The target is an AMP-activated protein kinase glycogen-binding domain-containing protein from the PVC group, possibly a single domain of it.

Target sequence: MKPLKQGKTKAAVEKSTRKTFLLTAAPGSEVYIAGTMNKWNPKQHKMKDTRNNGKYTITLMLPKGLYEYKFVVNGNWQVDPDCQNWVRNPMGTLNSIVNVD

Starting nanobody, numbered sequentially: QVQLQESGGGLVQSGGSLRLSCAASRNISSFYAIGWYRQAPGNQRELVASIEGGGSTYYVDSVKGRFTISRDIAENTVYLQMNSLNPEDTAVYYCKGGGYFDGEFEGYWGKGTQVTVSS

Predicted starting complex, target first:
């Protein structure tokens, strides 16, 4: 009798968790997050300032793992100023990095 | 199509200065980053300096204090001011822009401009 075969679906069972990103920017800004979670698409994940007080948020369901990201504010790329973890990208600037566990 | 065009290279004596320009066909603030690279004969192309869309800059140690990257958004151009040049700065200088254009995140290179620093 062969051993029980369960390994093929284990990656598909890895739970996604909620990860909320926050950025302070001028009210009325157009704010996105881009990173390894969305192939660096700066127009896919729009952040919302629901209170019109310059606090932009988005909550993503992300598999456990390490993510590099930046914010895109009115078309301008920037690091997360509140994130203390960075990695240098190949163009020498910094990407913010977060571990979703 | 994203296009980058360098200019401003030439021959200069040691201790001299040059300013390179990189004109872009897209708004320079919408790039993930724009950087200057250089390649001397027989060497790999190496990063020199970069600027991200939000204005933050980066320099490799060998050029800090001598080179300044800057931009003029109205002219859609990124500059590299190179001061206190020495013969080891001799290379072809390339502008590279990274960004998400036309549905994909890609790097785009200019054709390069020669900088020659004589002794």

All structures and effects on binding described here are computed, not measured.

Mutant 1 combines p.Ser29Tyr, p.Tyr32Phe and p.Phe105Leu in the nanobody and underperforms the starting design in silico. In CDR1, Tyr32 lies against target Trp40, Lys70, Trp77 and Asn89 and hydrogen-bonds to Asn89 and Asn95. Phe32, lacking the hydroxyl, contacts only target Trp77 and Met91. Tyr29 reaches target Asn76, but Leu105 in CDR3 loses target Trp40, and the backbone bond from nanobody Ser30 to target Trp77 disappears. The starting design remains the running best.

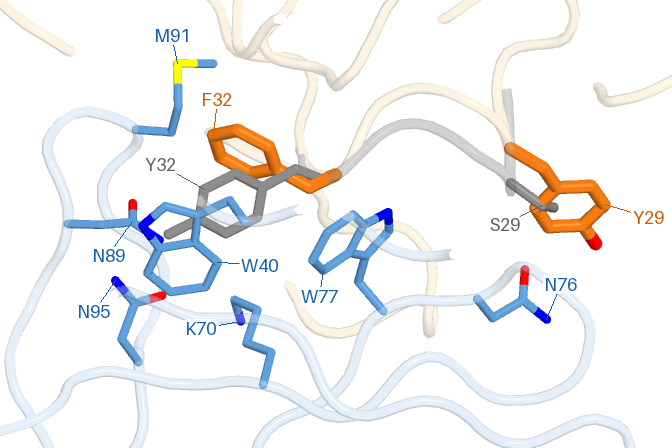
Replacements p.Tyr32Phe and p.Ser29Tyr (old side chains gray, new orange) with target Trp40, Asn76, Trp77 and Asn89 (blue). Dashes in these pictures mark polar contacts in a single prediction; the text counts only contacts that most of the models share.

Mutant 2 carries p.Ser30Ala and p.Tyr32Lys, and predicted affinity falls sharply. No reliable complex emerges. Ser30 bonds through its backbone, which alanine retains, so suspicion falls on Lys32, which replaces a well-packed ring with a positive charge near target Lys70.

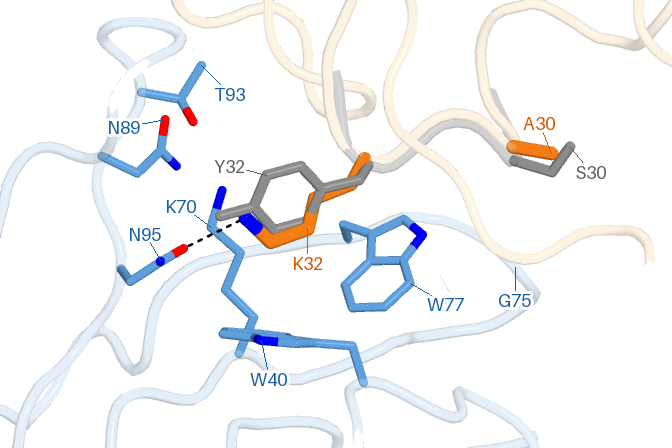
Replacements p.Tyr32Lys and p.Ser30Ala with target Trp40, Lys70 and Trp77.

Mutant 3, with p.Gly54Ser and p.Phe105Asp, is disfavored by the calculation. Gly54 in CDR2 normally shares a backbone hydrogen bond with target Trp77, while Phe105 rests on target Trp40. The new placement is uncertain, but a short carboxylate is probably a poor substitute for a ring against tryptophan.

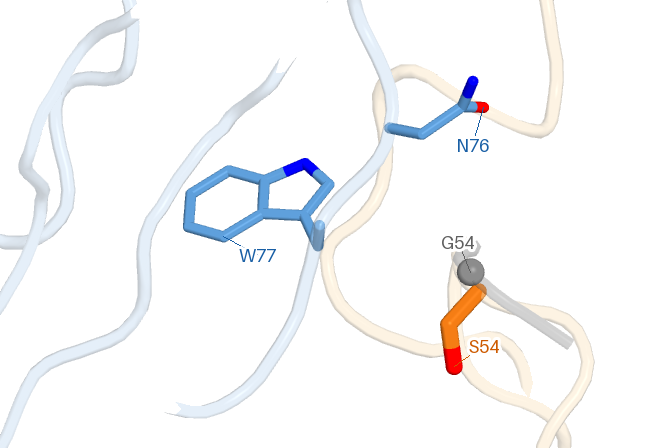
Replacement p.Gly54Ser with target Asn76 and Trp77.

Mutant 4 pairs p.Tyr32Leu with p.Tyr100Thr and is expected to be a much weaker binder. Tyr100 in CDR3 covers the target loop of Trp40, Asn41 and Pro42 and hydrogen-bonds to Asn41. The pose cannot be established, plausibly because two rings flanking target Trp40 give way to smaller side chains.

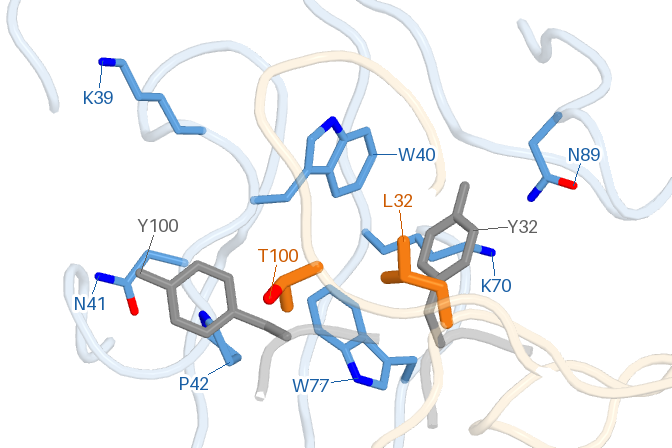
Replacements p.Tyr32Leu and p.Tyr100Thr with target Trp40, Asn41, Pro42 and Trp77.

Mutant 5 introduces p.Ser50Tyr, p.Glu52Lys and p.Gly53Phe into CDR2, a combination predicted to be very harmful. Ser50 ordinarily hydrogen-bonds to the backbone of target Met91, and Glu52 forms a salt bridge with target Lys70 while touching Thr93. With no dependable model, repulsion from the reversed charge and crowding by the new rings are both possible causes.

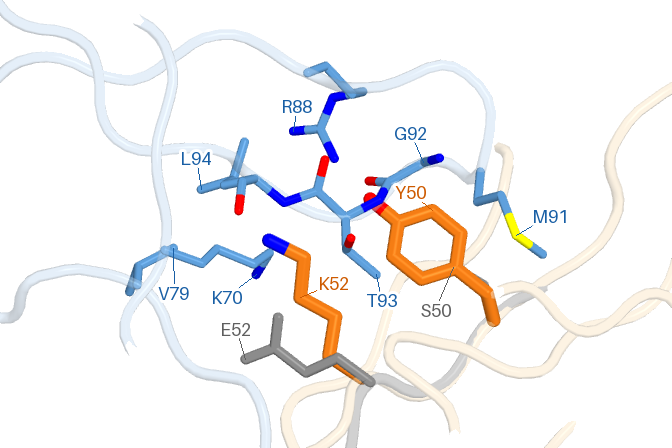
Replacements p.Glu52Lys and p.Ser50Tyr, overlaid on the earlier pose, with target Lys70, Met91 and Thr93.

Mutant 6, bearing p.Ala33Leu, p.Glu52Leu and p.Tyr100Thr, underperforms badly in silico. Its binding mode is unresolved. Leu33 may be too large for the spot where alanine meets target Met91, Leu52 cannot pair with target Lys70, and Thr100 offers little surface to the target's Trp40 loop.

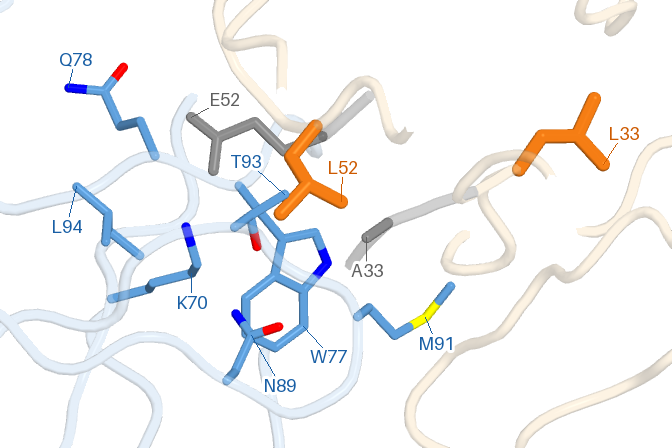
Replacements p.Glu52Leu and p.Ala33Leu, overlaid on the earlier pose, with target Lys70, Met91 and Thr93.

Mutant 7 alters CDR3 with p.Gly98Trp, p.Tyr100Leu and p.Phe105Ile, and the calculation strongly disfavors it. Gly98 only grazes target Met91, but there may be no room for an indole there. Both CDR3 rings facing target Trp40 also become aliphatic. No trustworthy structure is available to distinguish these effects.

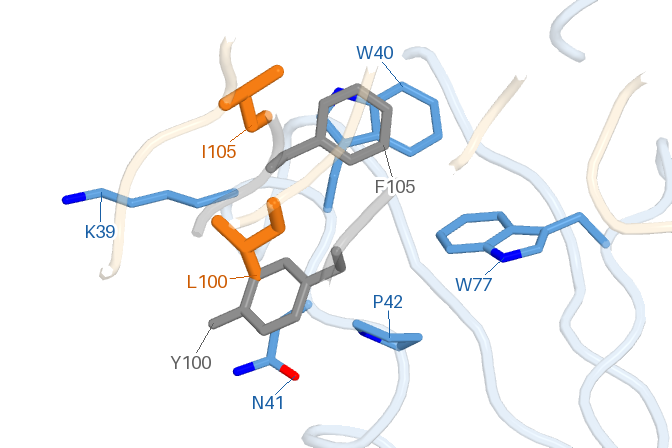
Replacements p.Tyr100Leu and p.Phe105Ile with target Trp40, Asn41 and Pro42.

In mutant 8, p.Phe31His, p.Gly35Ala and p.Tyr58Asp together bring a steep fall in predicted affinity. Phe31 and Gly35 only skim the target, whereas Tyr58 in CDR2 lies across target Arg88 and Gly92. Losing that flat surface is a likely cause, although the mutant cannot be placed with confidence.

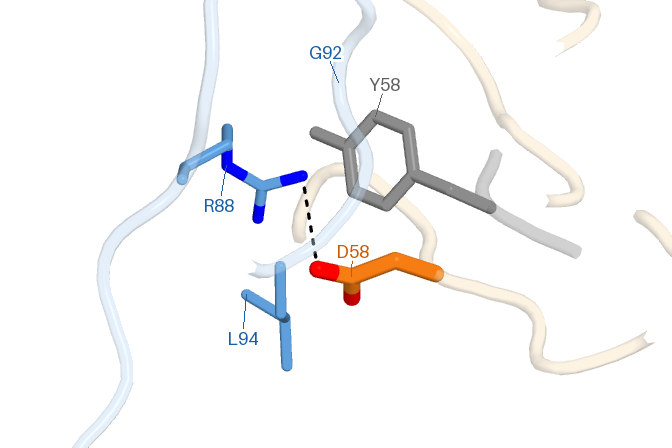
Replacement p.Tyr58Asp with target Arg88 and Gly92.

Mutant 9 contains p.Ser30Glu, p.Ile34Tyr and p.Tyr100Glu and is expected to bind far more weakly. The complex is poorly defined. Glu100 lacks the ring that covers target Trp40 and Pro42, and changes at Ser30 and the probably inward-facing Ile34 could distort CDR1.

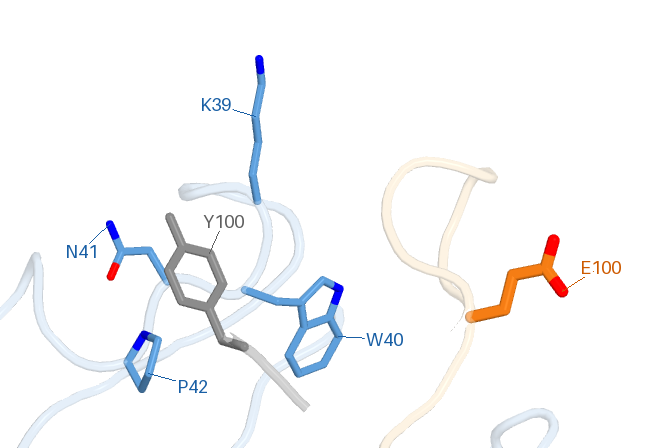
Replacement p.Tyr100Glu, overlaid on the earlier pose, with target Trp40, Asn41 and Pro42.

Mutant 10, comprising p.Tyr32Asn, p.Gly35Val and p.Tyr58Glu, underperforms in silico. Asn32 retains only target Trp77, Glu58 finds no stable partner, and Val35 presses against target Met91. Nanobody Tyr37, Leu47 and Lys96 make new contacts along target Pro90 to Gly92, but Leu47 and Ser50 release target Met91 and Glu52 leaves target Thr93. The rearrangement apparently does not compensate for the missing rings.

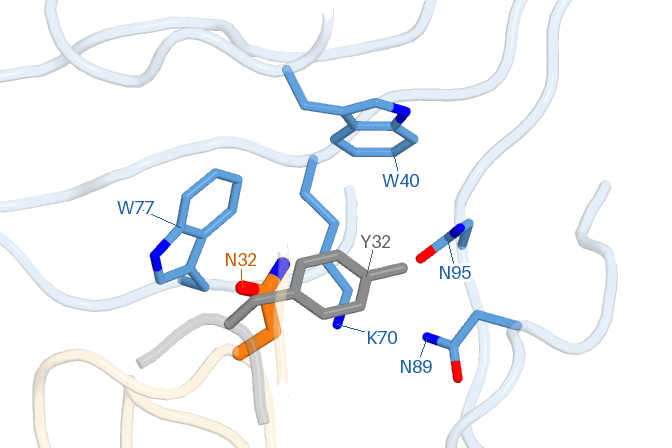
Replacement p.Tyr32Asn with target Trp40, Lys70, Trp77 and Asn89.

Mutant 11 has p.Gly98Ala and p.Phe105Leu, and predicted affinity rises. The added methyl of Ala98 meets target Met91, as does framework Tyr37, suggesting a snugger fit around the methionine. Unlike in mutant 1, Leu105 keeps its contact with target Trp40. Neither replacement is tested alone, and both are carried into the new running best.

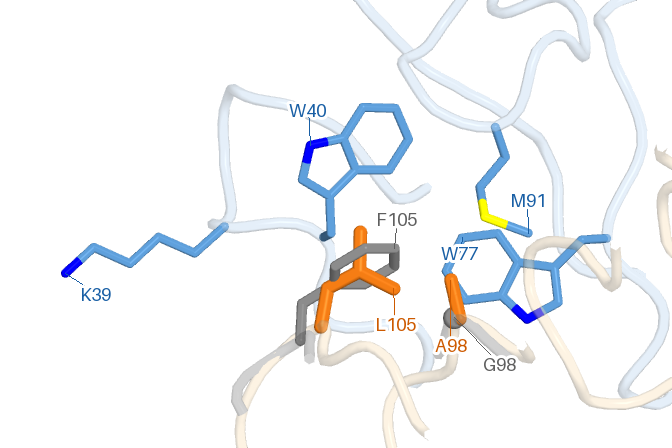
Replacements p.Phe105Leu and p.Gly98Ala with target Trp40 and Met91.

Mutant 12 adds p.Ser30Glu and p.Tyr58Leu, which are jointly predicted to be very harmful. Glu30 merely brushes target Gly75 and Trp77, without the backbone bond that serine makes. Leu58 still touches target Arg88 and Gly92, though perhaps less effectively than a ring, which can stack against arginine.

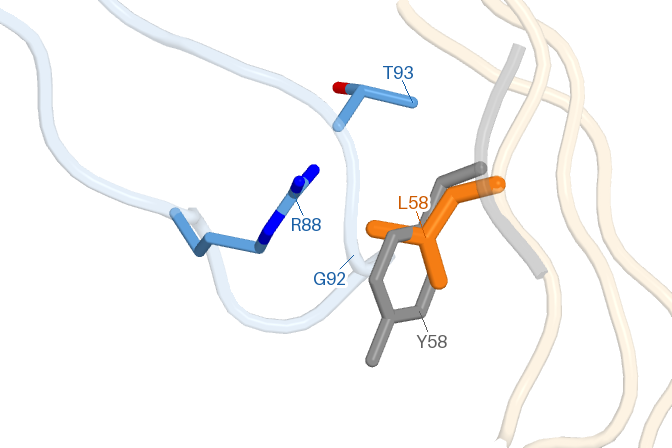
Replacement p.Tyr58Leu with target Arg88, Gly92 and Thr93.

Mutant 13, with p.Glu52Asp, p.Gly54Asp and p.Leu105Phe, outperforms the running best in silico. The shorter Asp52 preserves the salt bridge to target Lys70 and the contact with Thr93, and Asp54 keeps the backbone bond to target Trp77. The restored Phe105 touches target Pro3 as well as Trp40, while nanobody Tyr37 leaves target Met91. These modest differences do not clearly explain the gain. This mutant becomes the running best.

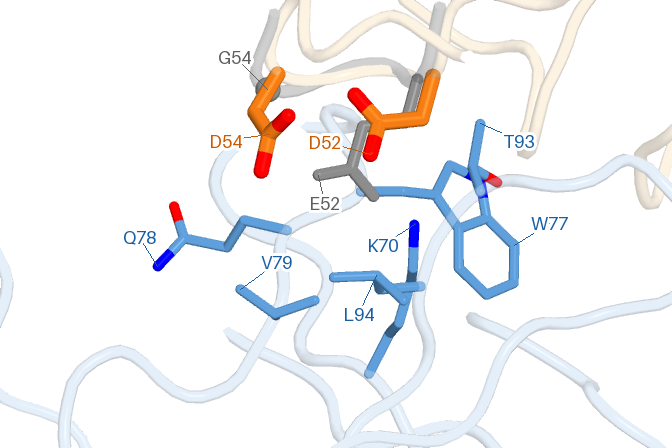
Replacements p.Glu52Asp and p.Gly54Asp with target Lys70, Trp77 and Thr93.

Mutant 14 brings in p.Tyr58Glu and p.Phe105Val and is strongly disfavored by the calculation. Glu58 forms a salt bridge with target Arg88 and still touches Gly92, while Val105 keeps target Trp40 but loses Pro3. Nanobody Ser29 and Ala98 gain contact with target Asn76 and Met91, respectively. An exposed ion pair and these additions seem insufficient to replace two aromatic surfaces.

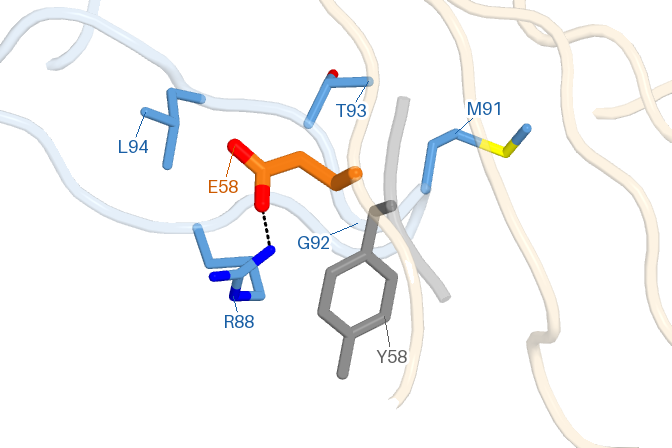
Replacement p.Tyr58Glu with target Arg88 and Gly92.

With p.Gly35Ser, p.Tyr58Arg and p.Tyr100Val, mutant 15 is expected to be a far weaker binder. No convincing pose results. Arg58 would face a like charge in target Arg88, Val100 cannot reproduce the tyrosine's hydrogen bond to target Asn41, and Ser35 adds polarity near target Met91.

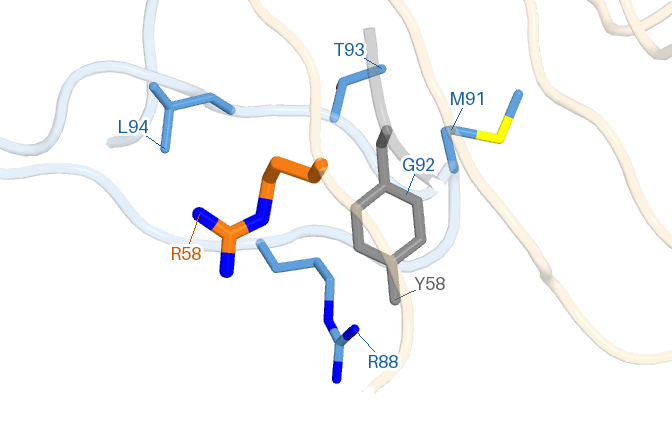
Replacement p.Tyr58Arg with target Arg88, Met91 and Gly92.

Mutant 16 combines p.Asp52Glu, p.Asp54Ser and p.Phe105Asp, and predicted affinity drops markedly. Positions 52 and 54 keep their interactions, but Asp105 has no lasting target contact. Nanobody Tyr32 loses its hydrogen bonds to target Asn89 and Asn95, and the backbone bond to target Trp77 passes from Ser30 to Ser29. Framework Tyr37 regains target Pro90 and Met91. As in mutant 3, aspartate seems ill suited to target Trp40, although Ser54 accompanies it both times.

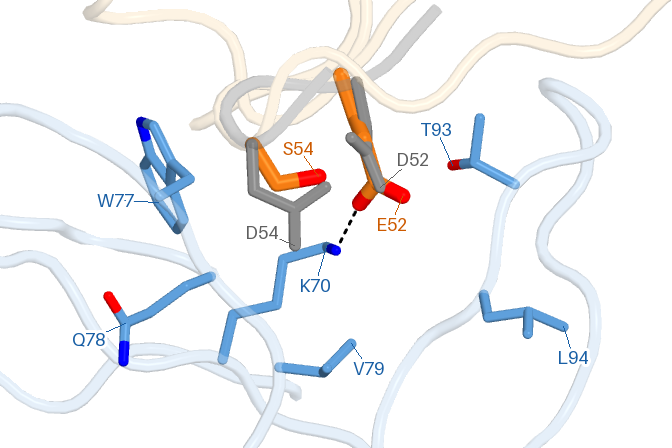
Replacements p.Asp52Glu and p.Asp54Ser with target Lys70, Trp77 and Thr93.

Mutant 17, carrying p.Tyr32Phe, p.Asp54Glu and p.Tyr58Trp, is favored by the calculation. Phe32 gives up the hydroxyl's hydrogen bonds but here stays seated against target Trp40, Lys70, Trp77 and Asn89, so the hydroxyl appears dispensable and cannot alone account for mutant 1. The longer Glu54 trades the bond to target Trp77 for contact with Gln78 and a hydrogen bond to the Val79 backbone. Trp58 presents a broader ring to target Arg88 and Gly92, and nanobody Phe105 now also reaches target Trp77. The three replacements, whose contributions cannot be separated, enter the running best.

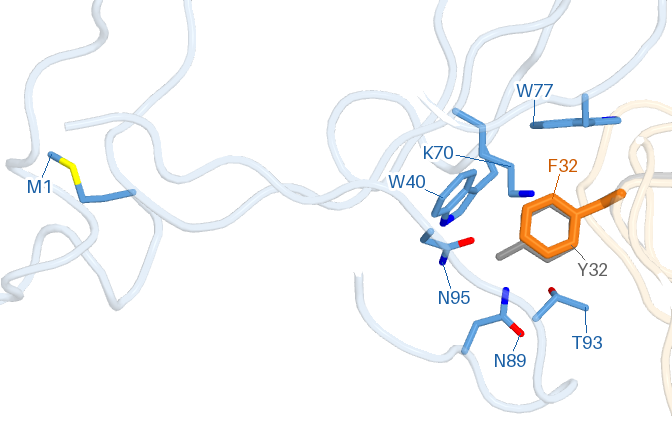
Replacement p.Tyr32Phe with target Trp40, Lys70, Trp77 and Asn89.

Mutant 18 introduces p.Ser30Asn and p.Ser50Arg and underperforms severely in silico. Both serines support hydrogen bonds, to target Trp77 and Met91, respectively. The mutant's placement is unreliable, but arginine, like tyrosine in mutant 5, may be too bulky at position 50.

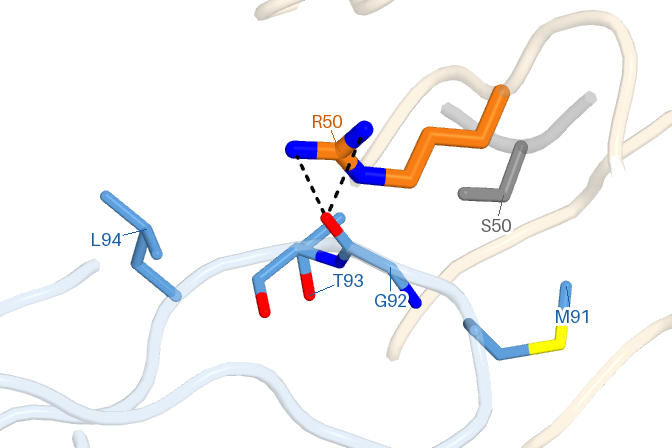
Replacement p.Ser50Arg with target Met91, Gly92 and Thr93.

The best design overall is mutant 17, which differs from the start by p.Tyr32Phe, p.Glu52Asp, p.Gly54Glu, p.Tyr58Trp and p.Gly98Ala. Its interface is confidently modelled, and it is expected to be a much stronger binder than the starting nanobody.

Final sequence: QVQLQESGGGLVQSGGSLRLSCAASRNISSFFAIGWYRQAPGNQRELVASIDGEGSTWYVDSVKGRFTISRDIAENTVYLQMNSLNPEDTAVYYCKGAGYFDGEFEGYWGKGTQVTVSS

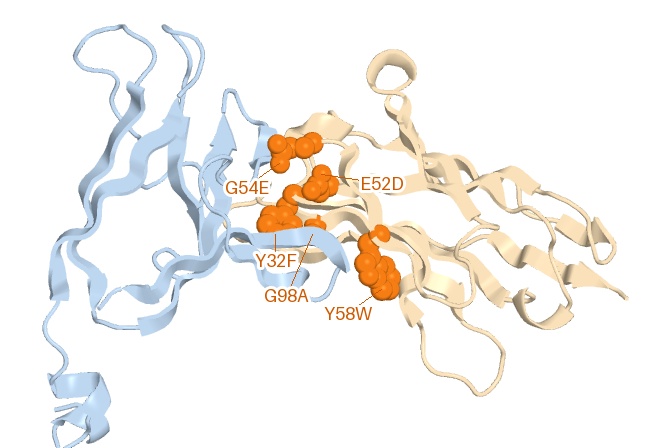
The final complex, with the target in pale blue, the nanobody in pale orange and side chains that differ from the start as orange spheres.

Taken together, the predictions favor aromatic side chains at the main contact positions of the nanobody: Phe or Tyr at 32 between target Trp40 and Trp77, Trp or Tyr at 58 over target Arg88 and Gly92, and Tyr at 100 along target Trp40 to Pro42. Position 105 suits a sizeable hydrophobic residue against target Trp40, with Phe in the best design and Leu tolerated in one setting.

Around target Met91, they favor small residues (Ala33, Gly35, Ser50 and Ala98) alongside the nanobody's unchanged Leu47 and Lys96. Ser30 is best retained for its backbone bond to target Trp77. Acidic residues are preferred at 52, near target Lys70 and Thr93, and at 54, where glutamate reaches the target Val79 backbone. The Lys70 salt bridge and the Ala98 contact are not evident in the final model, however, so neither is established as essential.

The calculations disfavor mutants that replace the key rings with small or charged residues, crowd target Met91, or put positive charge near target Lys70 or Arg88. Because every mutant carries several replacements, these preferences are inferred from combinations.